The target is a TonB family protein from Acinetobacter.

Target sequence: MLQGKDRDLNVVIDVNEKGEVVALRIKESSGIAELDALVMTEIKKYSLYPYEINGKYYPVRVEQPFKFLINSDQVSDPALKEIDRRKLIEDRMHKEIMDLWDVPAGSENLSNLVRFNISRNNSIDSIQILQSSGNRSFDLSTRQAVRYSTLVKKLTNDEKNAFFGGLESRMITISFRAK

Starting binder sequence: GKKIVTFRPVDEEANRPQYAPVYLRGGRTIPAEIAPPTESLEVDEDEEEELRRRRSFFFFPLFPGFRLTLPDSQ

In silico complex, binder last:
Amino acid sequence: MLQGKDRDLNVVIDVNEKGEVVALRIKESSGIAELDALVMTEIKKYSLYPYEINGKYYPVRVEQPFKFLINSDQVSDPALKEIDRRKLIEDRMHKEIMDLWDVPAGSENLSNLVRFNISRNNSIDSIQILQSSGNRSFDLSTRQAVRYSTLVKKLTNDEKNAFFGGLESRMITISFRAK
Amino acid sequence: GKKIVTFRPVDEEANRPQYAPVYLRGGRTIPAEIAPPTESLEVDEDEEEELRRRRSFFFFPLFPGFRLTLPDSQ
Repeated sequence: MLQGKDRDLNVVIDVNEKGEVVALRIKESSGIAELDALVMTEIKKYSLYPYEINGKYYPVRVEQPFKFLINSDQVSDPALKEIDRRKLIEDRMHKEIMDLWDVPAGSENLSNLVRFNISRNNSIDSIQILQSSGNRSFDLSTRQAVRYSTLVKKLTNDEKNAFFGGLESRMITISFRAK
Repeated sequence: GKKIVTFRPVDEEANRPQYAPVYLRGGRTIPAEIAPPTESLEVDEDEEEELRRRRSFFFFPLFPGFRLTLPDSQ
């Protein structure tokens, strides 16, 4: 859920001598891809006032900042709910994997970093230990916890669409730490 | 020759946001602050002074009336 956060977006706009937008790019993303896309689409609709001196018109490069003030009243918007839903699903996956993790004896203060690929059909592959704990049993246990995840099988089609977007798979990185 | 002229907002201008509503489906809005932009132009060197004179009043707002409607995500 997005709660009371300012979202900063910075867009670079190239405008020709006729005031037409001829190029757009994101310099700083809002962190909400759907919001970025909406702004870019709206900017393309605008005809801008060109600079004119004595009958000569100039192209201009514009760096335009936006700050969106998103509060709890706007969280029911479908586009914003999609972002929130994705984060909730990611949290559920993390919790499931931690619950599946059988922490080996003697693992106090050990940690590692694990990356894996997960597909819409719950296929898990490409499991890599990016940063080893230095303990083989610890690292093996985290790999097994990832292998046993069944979260994607439990998702509805709507939840899969939120989690994957238009992608068939995602690379996920999880940090494991034993206390 | 040619010269790149850059107009940047001064600190006082940067602290005076313009508000533009972001229209949601069903007529609701999200407030947005649209800070003054940075503008860069390539001009002939002999025209730089005239360009700066036309910009003697702070900055020109790029979007005097910006409307953003969030799409139906069905």

All structures and binding effects here are computed, not measured, and may be mistaken.

Would changing the binder's Ala32 to Leu be a step backward? No, it is predicted to be a large step forward. On this binder strand, alanine reaches only the target's Phe68, while leucine lies against both Phe66 and Phe68. The longer hydrocarbon probably covers these rings better, though the pose also shifts, bringing binder Tyr19 against target Ala79 and Glu82. This design becomes the reference, the best so far, on which further edits are made.

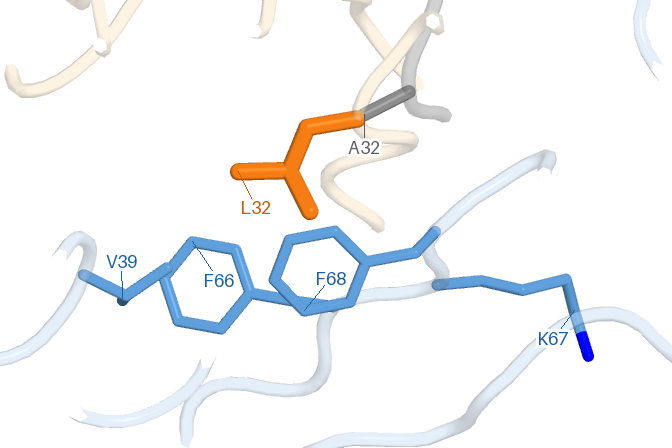
Ala32 to Leu by target Phe66 and Phe68, with the old side chain gray, the new one orange and target residues blue. These views use one predicted model apiece and draw its polar contacts as dashes; a bond that most other predictions lack is treated as absent in the text.

Is Pro71 to Ile a gain-of-affinity substitution? No, predicted affinity falls sharply. This binder loop proline only grazes the target's Glu34 and Leu38, yet with isoleucine no reliable pose emerges. Such faint contacts do not explain the loss. Proline restricts the backbone, so it may be holding the loop in shape.

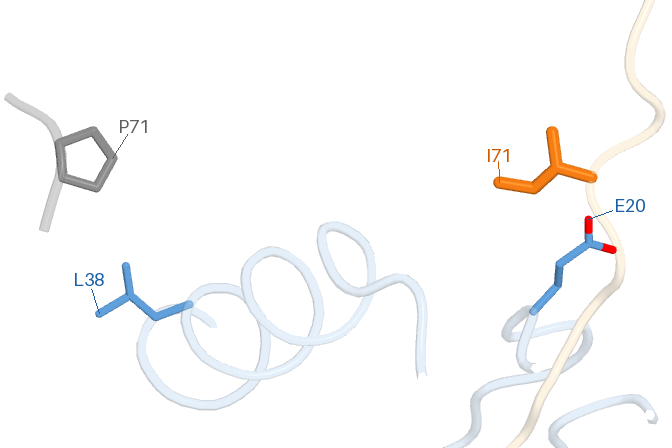
Pro71 to Ile, overlaid on the reference pose, with target Glu20 and Leu38.

Could Leu41 to Val with Glu50 to Leu give the binder a tighter hold? No, the modelled hold stays similar, and the reference stands. Valine keeps leucine's contacts with the target's Tyr51, Tyr58 and Val60, so a smaller aliphatic group seems sufficient. In the binder's helix, position 50 trades a hydrogen bond to target Asn54 for a light touch on Ile53 and Asn54.

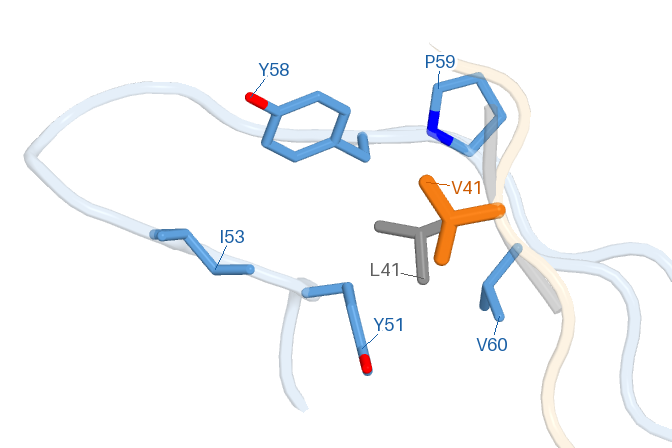
Leu41 to Val among target Tyr51, Tyr58 and Val60.

How does Arg54 to Trp compare with the reference? It probably matches it, and is not kept. The binder's arginine hydrogen-bonds to the backbone of target Glu52, whereas tryptophan finds no lasting partner. That bond appears dispensable, and a large ring seems to add little without a surface to rest on.

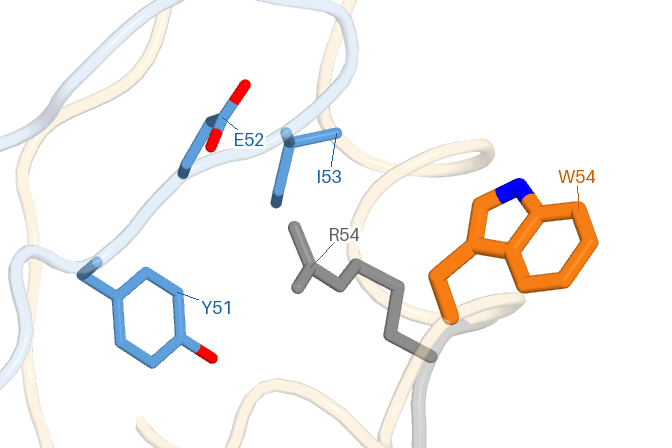
Arg54 to Trp near target Tyr51, Glu52 and Ile53.

Is it correct that Ser40 to Gly with Leu41 to Arg outperforms the reference? No, it is predicted to do far worse, with no dependable pose. In the reference, binder Ser40 pairs backbone to backbone with target Arg61, and Leu41 sits on the target's Tyr51, Tyr58 and Val60. Glycine could loosen the strand, and arginine brings charge to a largely nonpolar patch. Either might be responsible.

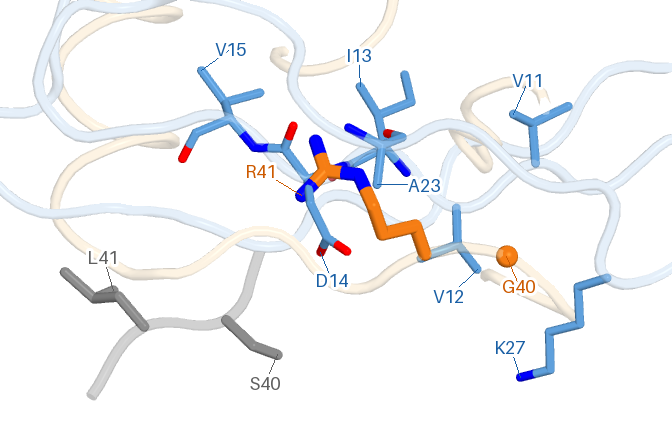
Ser40 to Gly and Leu41 to Arg, overlaid on the reference pose, with target Val11, Ile13 and Asp14.

Would Pro36 to Glu, Leu41 to Phe and Arg54 to Asp set the binder back? Yes, computed binding worsens greatly. Glu36 skims target Pro65 much as proline does. Phe41 keeps the target's Tyr51 and Val60 but misses Tyr58, and Asp54 gives up the bond to target Glu52. The pose shifts too. Since tryptophan loses that bond harmlessly, likelier causes are the bulky ring, the added negative charge or the missing proline.

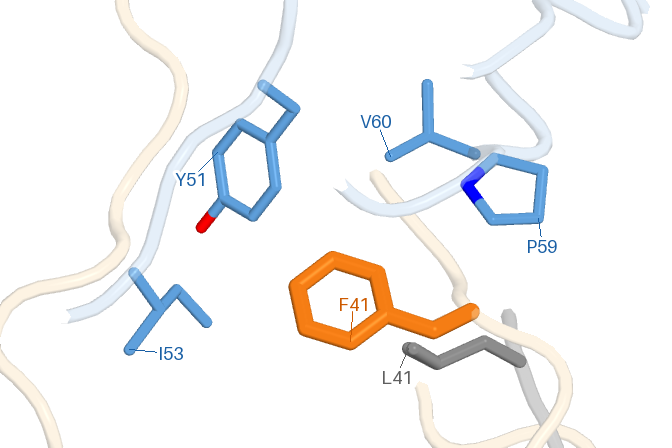
Leu41 to Phe, with the old binder overlaid on the new pose, by target Tyr51, Ile53 and Val60.

Do Tyr19 to Met and Ile34 to Leu raise affinity? No, expected affinity drops steeply, and the binder has no convincing placement. Its Tyr19 normally touches the target's Leu69, Ala79, Glu82 and Ile83, while its Ile34 rests on target Phe66. Methionine lacks the broad, rigid ring, and leucine lacks the branch near the backbone that suits a strand. Both edits look mild, but shape may matter as much as hydrophobicity.

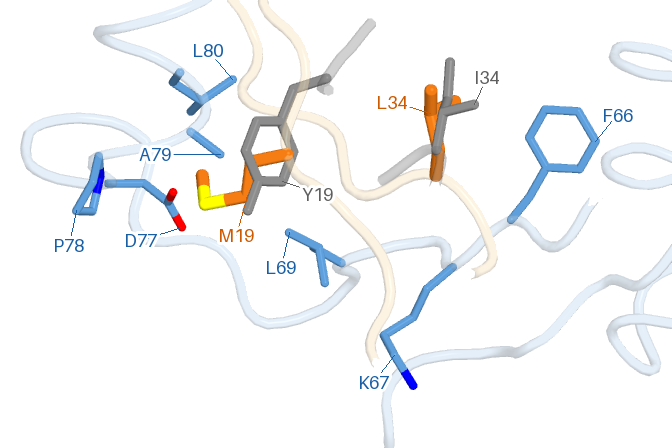
Tyr19 to Met and Ile34 to Leu, overlaid on the reference pose, with target Phe66, Leu69 and Ala79.

Could Arg25 to Tyr and Glu50 to Lys tighten the grip? No, the predicted grip is far looser, without a settled pose. Tyrosine cannot reproduce the salt bridge from binder Arg25 to target Glu34, and lysine reverses the charge of the residue bonded to target Asn54. Position 50 has already accepted leucine, which casts suspicion on the lost bridge without clearing lysine.

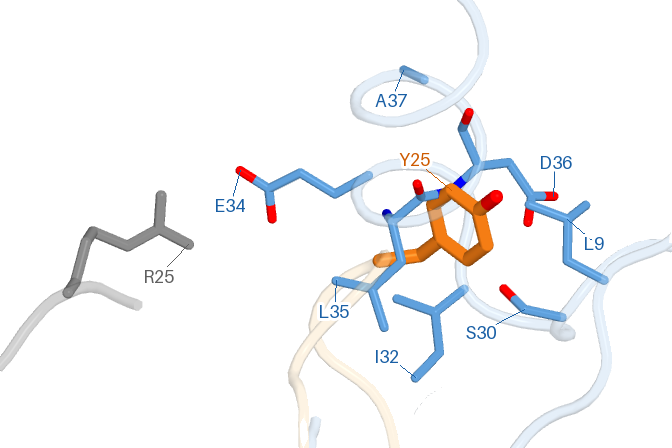
Arg25 to Tyr, overlaid on the reference pose, with target Ile32, Glu34 and Leu35.

Where do Glu13 to Leu and Glu39 to Gln leave the binder? Probably level with the reference, so neither is kept. Leu13 settles against target Gly166, and Gln39 against target Val60 and Val62, where the glutamates make only glancing contact. However, binder Pro37 loses target Val62, so the gains and losses may cancel.

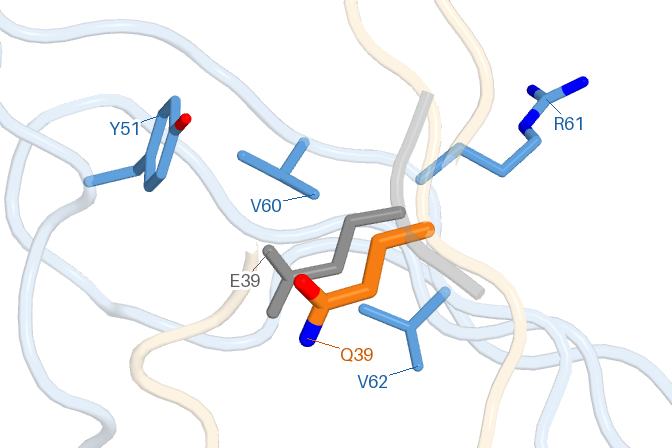
Glu39 to Gln beside target Val60, Arg61 and Val62.

Can we say that Leu32 to Tyr with Phe63 to Leu beats the reference? No, it falls far short in the prediction, and its position on the target is uncertain. Tyrosine puts a larger ring and a hydroxyl where leucine fits against the target's Phe66 and Phe68. Meanwhile the binder's loop loses the ring that touches target Gln64. The two effects cannot be separated.

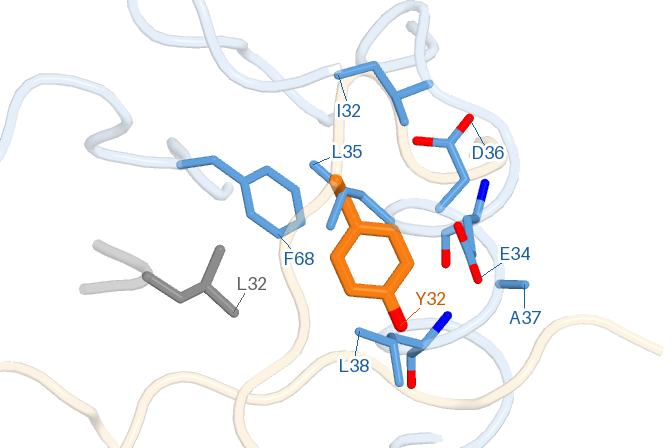
Leu32 to Tyr, overlaid on the reference pose, with target Leu35, Leu38 and Phe68.

Are Arg28 to Gln, Leu32 to Ser and Ser40 to Asn a step backward? Yes, a long one by prediction, leaving no trustworthy pose. Binder Arg28 bonds to the backbone of target Ile70, which the shorter glutamine may not reach. Serine removes the hydrocarbon covering target Phe66 and Phe68, and asparagine is a poor strand former where the binder pairs with target Arg61. Any of these could contribute.

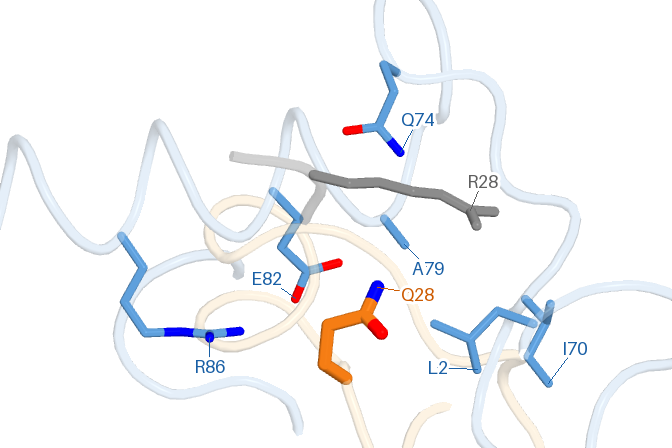
Arg28 to Gln, overlaid on the reference pose, with target Leu2, Ile70 and Gln74.

Do Pro36 to Met and Arg67 to Trp bring a gain in affinity? No, they bring a large predicted loss, and no clear binding mode. Tryptophan cannot keep the salt bridge from binder Arg67 to target Glu90. Pro36 hardly meets target Pro65, but may fix the bend between two binder strands. Both designs that replace it fare badly, though each carries other edits.

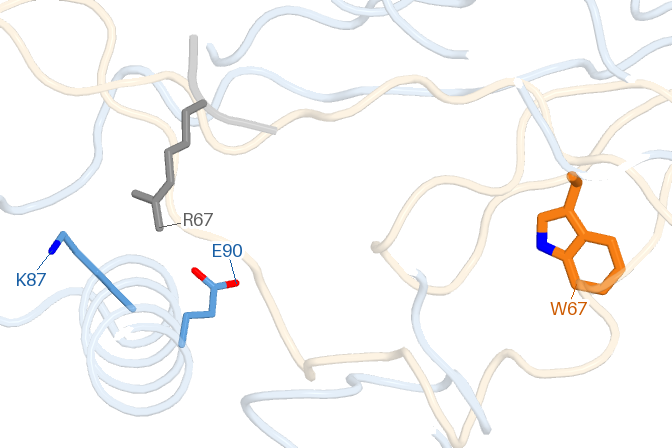
Arg67 to Trp, overlaid on the reference pose, with target Lys87 and Glu90.

Might Ile30 to Glu with Ser40 to His hold the target more firmly? No, the modelled hold is much weaker, and the pose is unresolved. Binder Ile30 lies on the target's Phe68 and Ile70, where a carboxylate would probably be costly to bury. Histidine adds bulk at the backbone pairing with target Arg61. Every replacement of Ser40 accompanies a large loss, but none is tested alone.

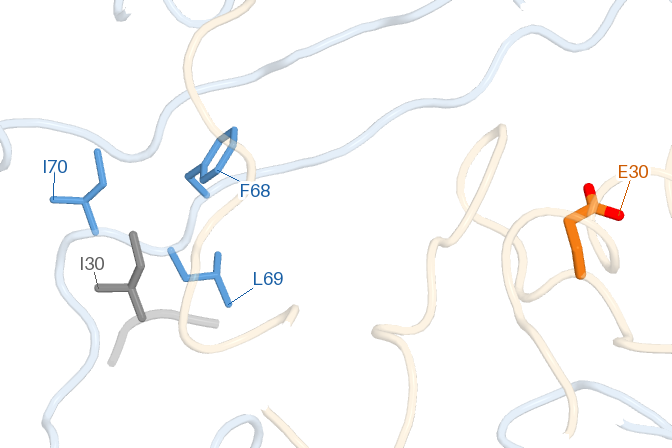
Ile30 to Glu, overlaid on the reference pose, with target Phe68, Leu69 and Ile70.

How do Glu39 to Ile and Arg55 to Leu measure up? This design probably outperforms the reference, and it takes its place. Ile39 nestles against the target's Val60 and Val62, which glutamate only brushes. Leu55 lightly touches target Tyr51, where arginine has no steady partner, and the binder's loop gains backbone hydrogen bonds to target Tyr46. Glutamine reaches the same valines without a net gain, so isoleucine's nonpolar, strand-favoring character may matter, though the credit belongs to the pair.

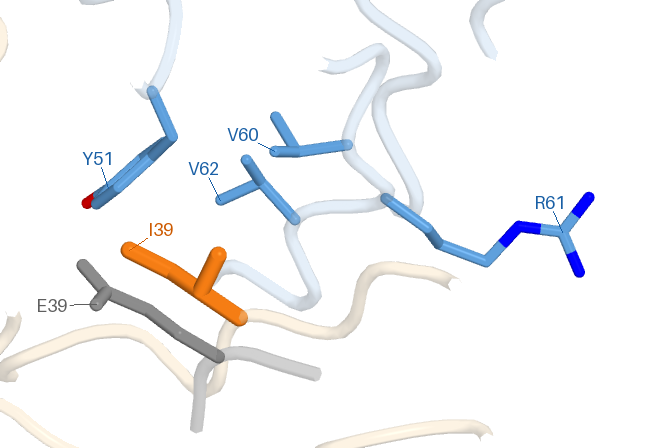
Glu39 to Ile with target Tyr51, Val60 and Val62.

Is it fair to say that Leu41 to Ile surpasses the new reference? No, predicted performance is on par, and leucine stays. Both side chains contact the target's Tyr51, Tyr58 and Val60. Together with the valine result, this suggests that the patch accepts modest aliphatic groups with little preference among them.

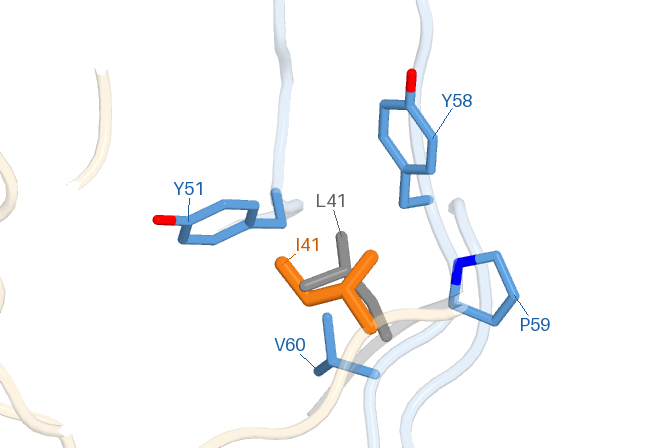
Leu41 to Ile against target Tyr51, Tyr58 and Val60.

Would Leu32 to Tyr with Phe60 to Glu cost the binder ground? Yes, computed binding is far poorer. Tyr32 still meets the target's Phe66 and Phe68, and Glu60 forms a salt bridge to target Arg115 where phenylalanine has no stable contact. But the pose shifts, and binder Tyr19 and Leu24 leave target Ile83 and Leu2. Tyr32 now appears in two poor designs, hinting that it is too bulky, although neither isolates it.

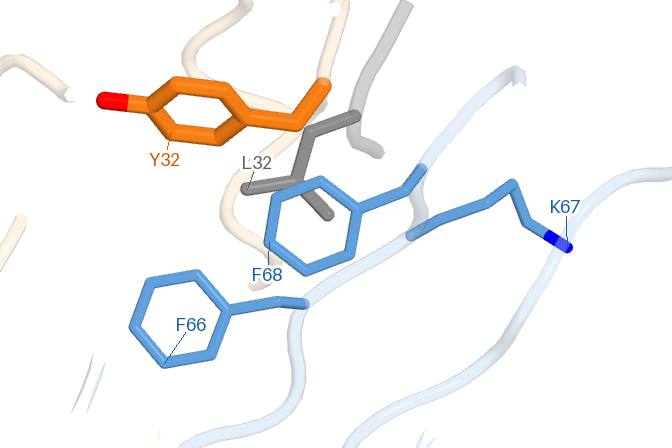
Leu32 to Tyr by target Phe66, Lys67 and Phe68.

Do Ala20 to Val, Pro31 to Ile and Ile39 to Phe improve affinity? No, predicted affinity is essentially unchanged, and the reference stays. Ile31 preserves the backbone pairing with target Leu69 and adds a hydrogen bond to target Ser72, plausibly through the backbone NH that proline lacks. Phe39 still covers target Val60 and Val62. Val20 loses alanine's faint touch on target Ile83, however, and in the shifted pose binder Pro21 leaves that residue too, perhaps offsetting the gain.

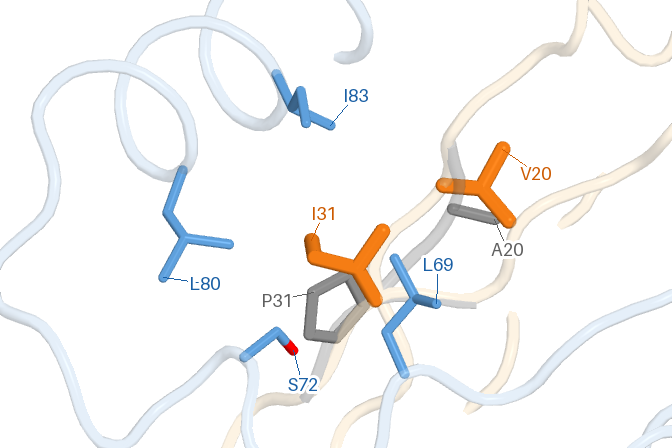
Pro31 to Ile and Ala20 to Val near target Leu69, Ser72, Leu80 and Ile83.

Could Pro31 to Val, Leu51 to Val and Leu70 to Phe give a tighter hold? Yes, the hold is predicted to tighten, and all three edits are kept. Val31 retains the target's Leu69, Ser72 and Leu80, adds Ala79, and makes the backbone hydrogen bond to Ser72. Val51 touches target Ile53 as leucine does. Phe70 extends leucine's contact with target Glu34 and Leu38 to Leu35. Wider nonpolar coverage may explain the gain, but no edit can claim it alone.

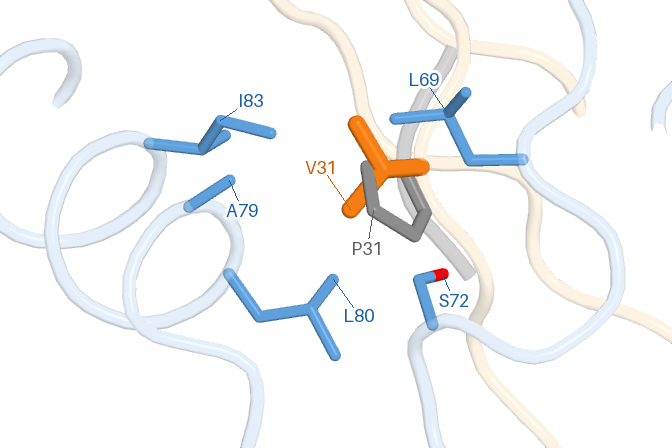
Pro31 to Val among target Leu69, Ser72, Ala79 and Leu80.

This design is the best overall, predicted to bind far better than the start through a confidently modelled interface. It carries Pro31 to Val, Ala32 to Leu, Glu39 to Ile, Leu51 to Val, Arg55 to Leu and Leu70 to Phe.

Final binder sequence: GKKIVTFRPVDEEANRPQYAPVYLRGGRTIVLEIAPPTISLEVDEDEEEEVRRRLSFFFFPLFPGFRLTFPDSQ

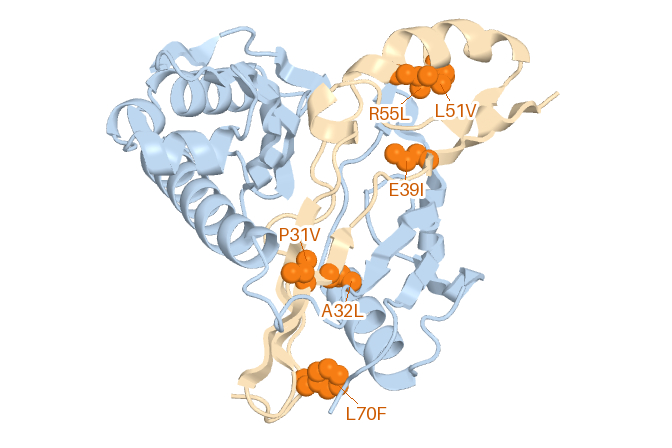
The whole final complex, with the target pale blue, the binder pale orange and side chains that differ from the start as orange spheres.

What, then, does this target want? The predictions favor binder strands that pair with its backbone from Arg61 to Leu69 and cover the neighboring nonpolar surface. The clearest preference is leucine at binder position 32, against target Phe66 and Phe68. The best design also uses branched hydrophobic residues at 30, 31, 34 and 39, and a modest aliphatic residue at 41 for target Tyr51 and Tyr58. In the binder's loop, Phe63 and Phe66 meet target Ile43 and Tyr46, while Leu68 and Phe70 meet target Leu38.

The predictions also favor keeping binder Pro71 and, less certainly, Tyr19, Pro36, Ser40 and the arginines at 25, 28 and 67, whereas helix position 54 seems more forgiving. Judging from combined edits, they disfavor charge at 30 or 41, serine or tyrosine at 32, and phenylalanine at 41.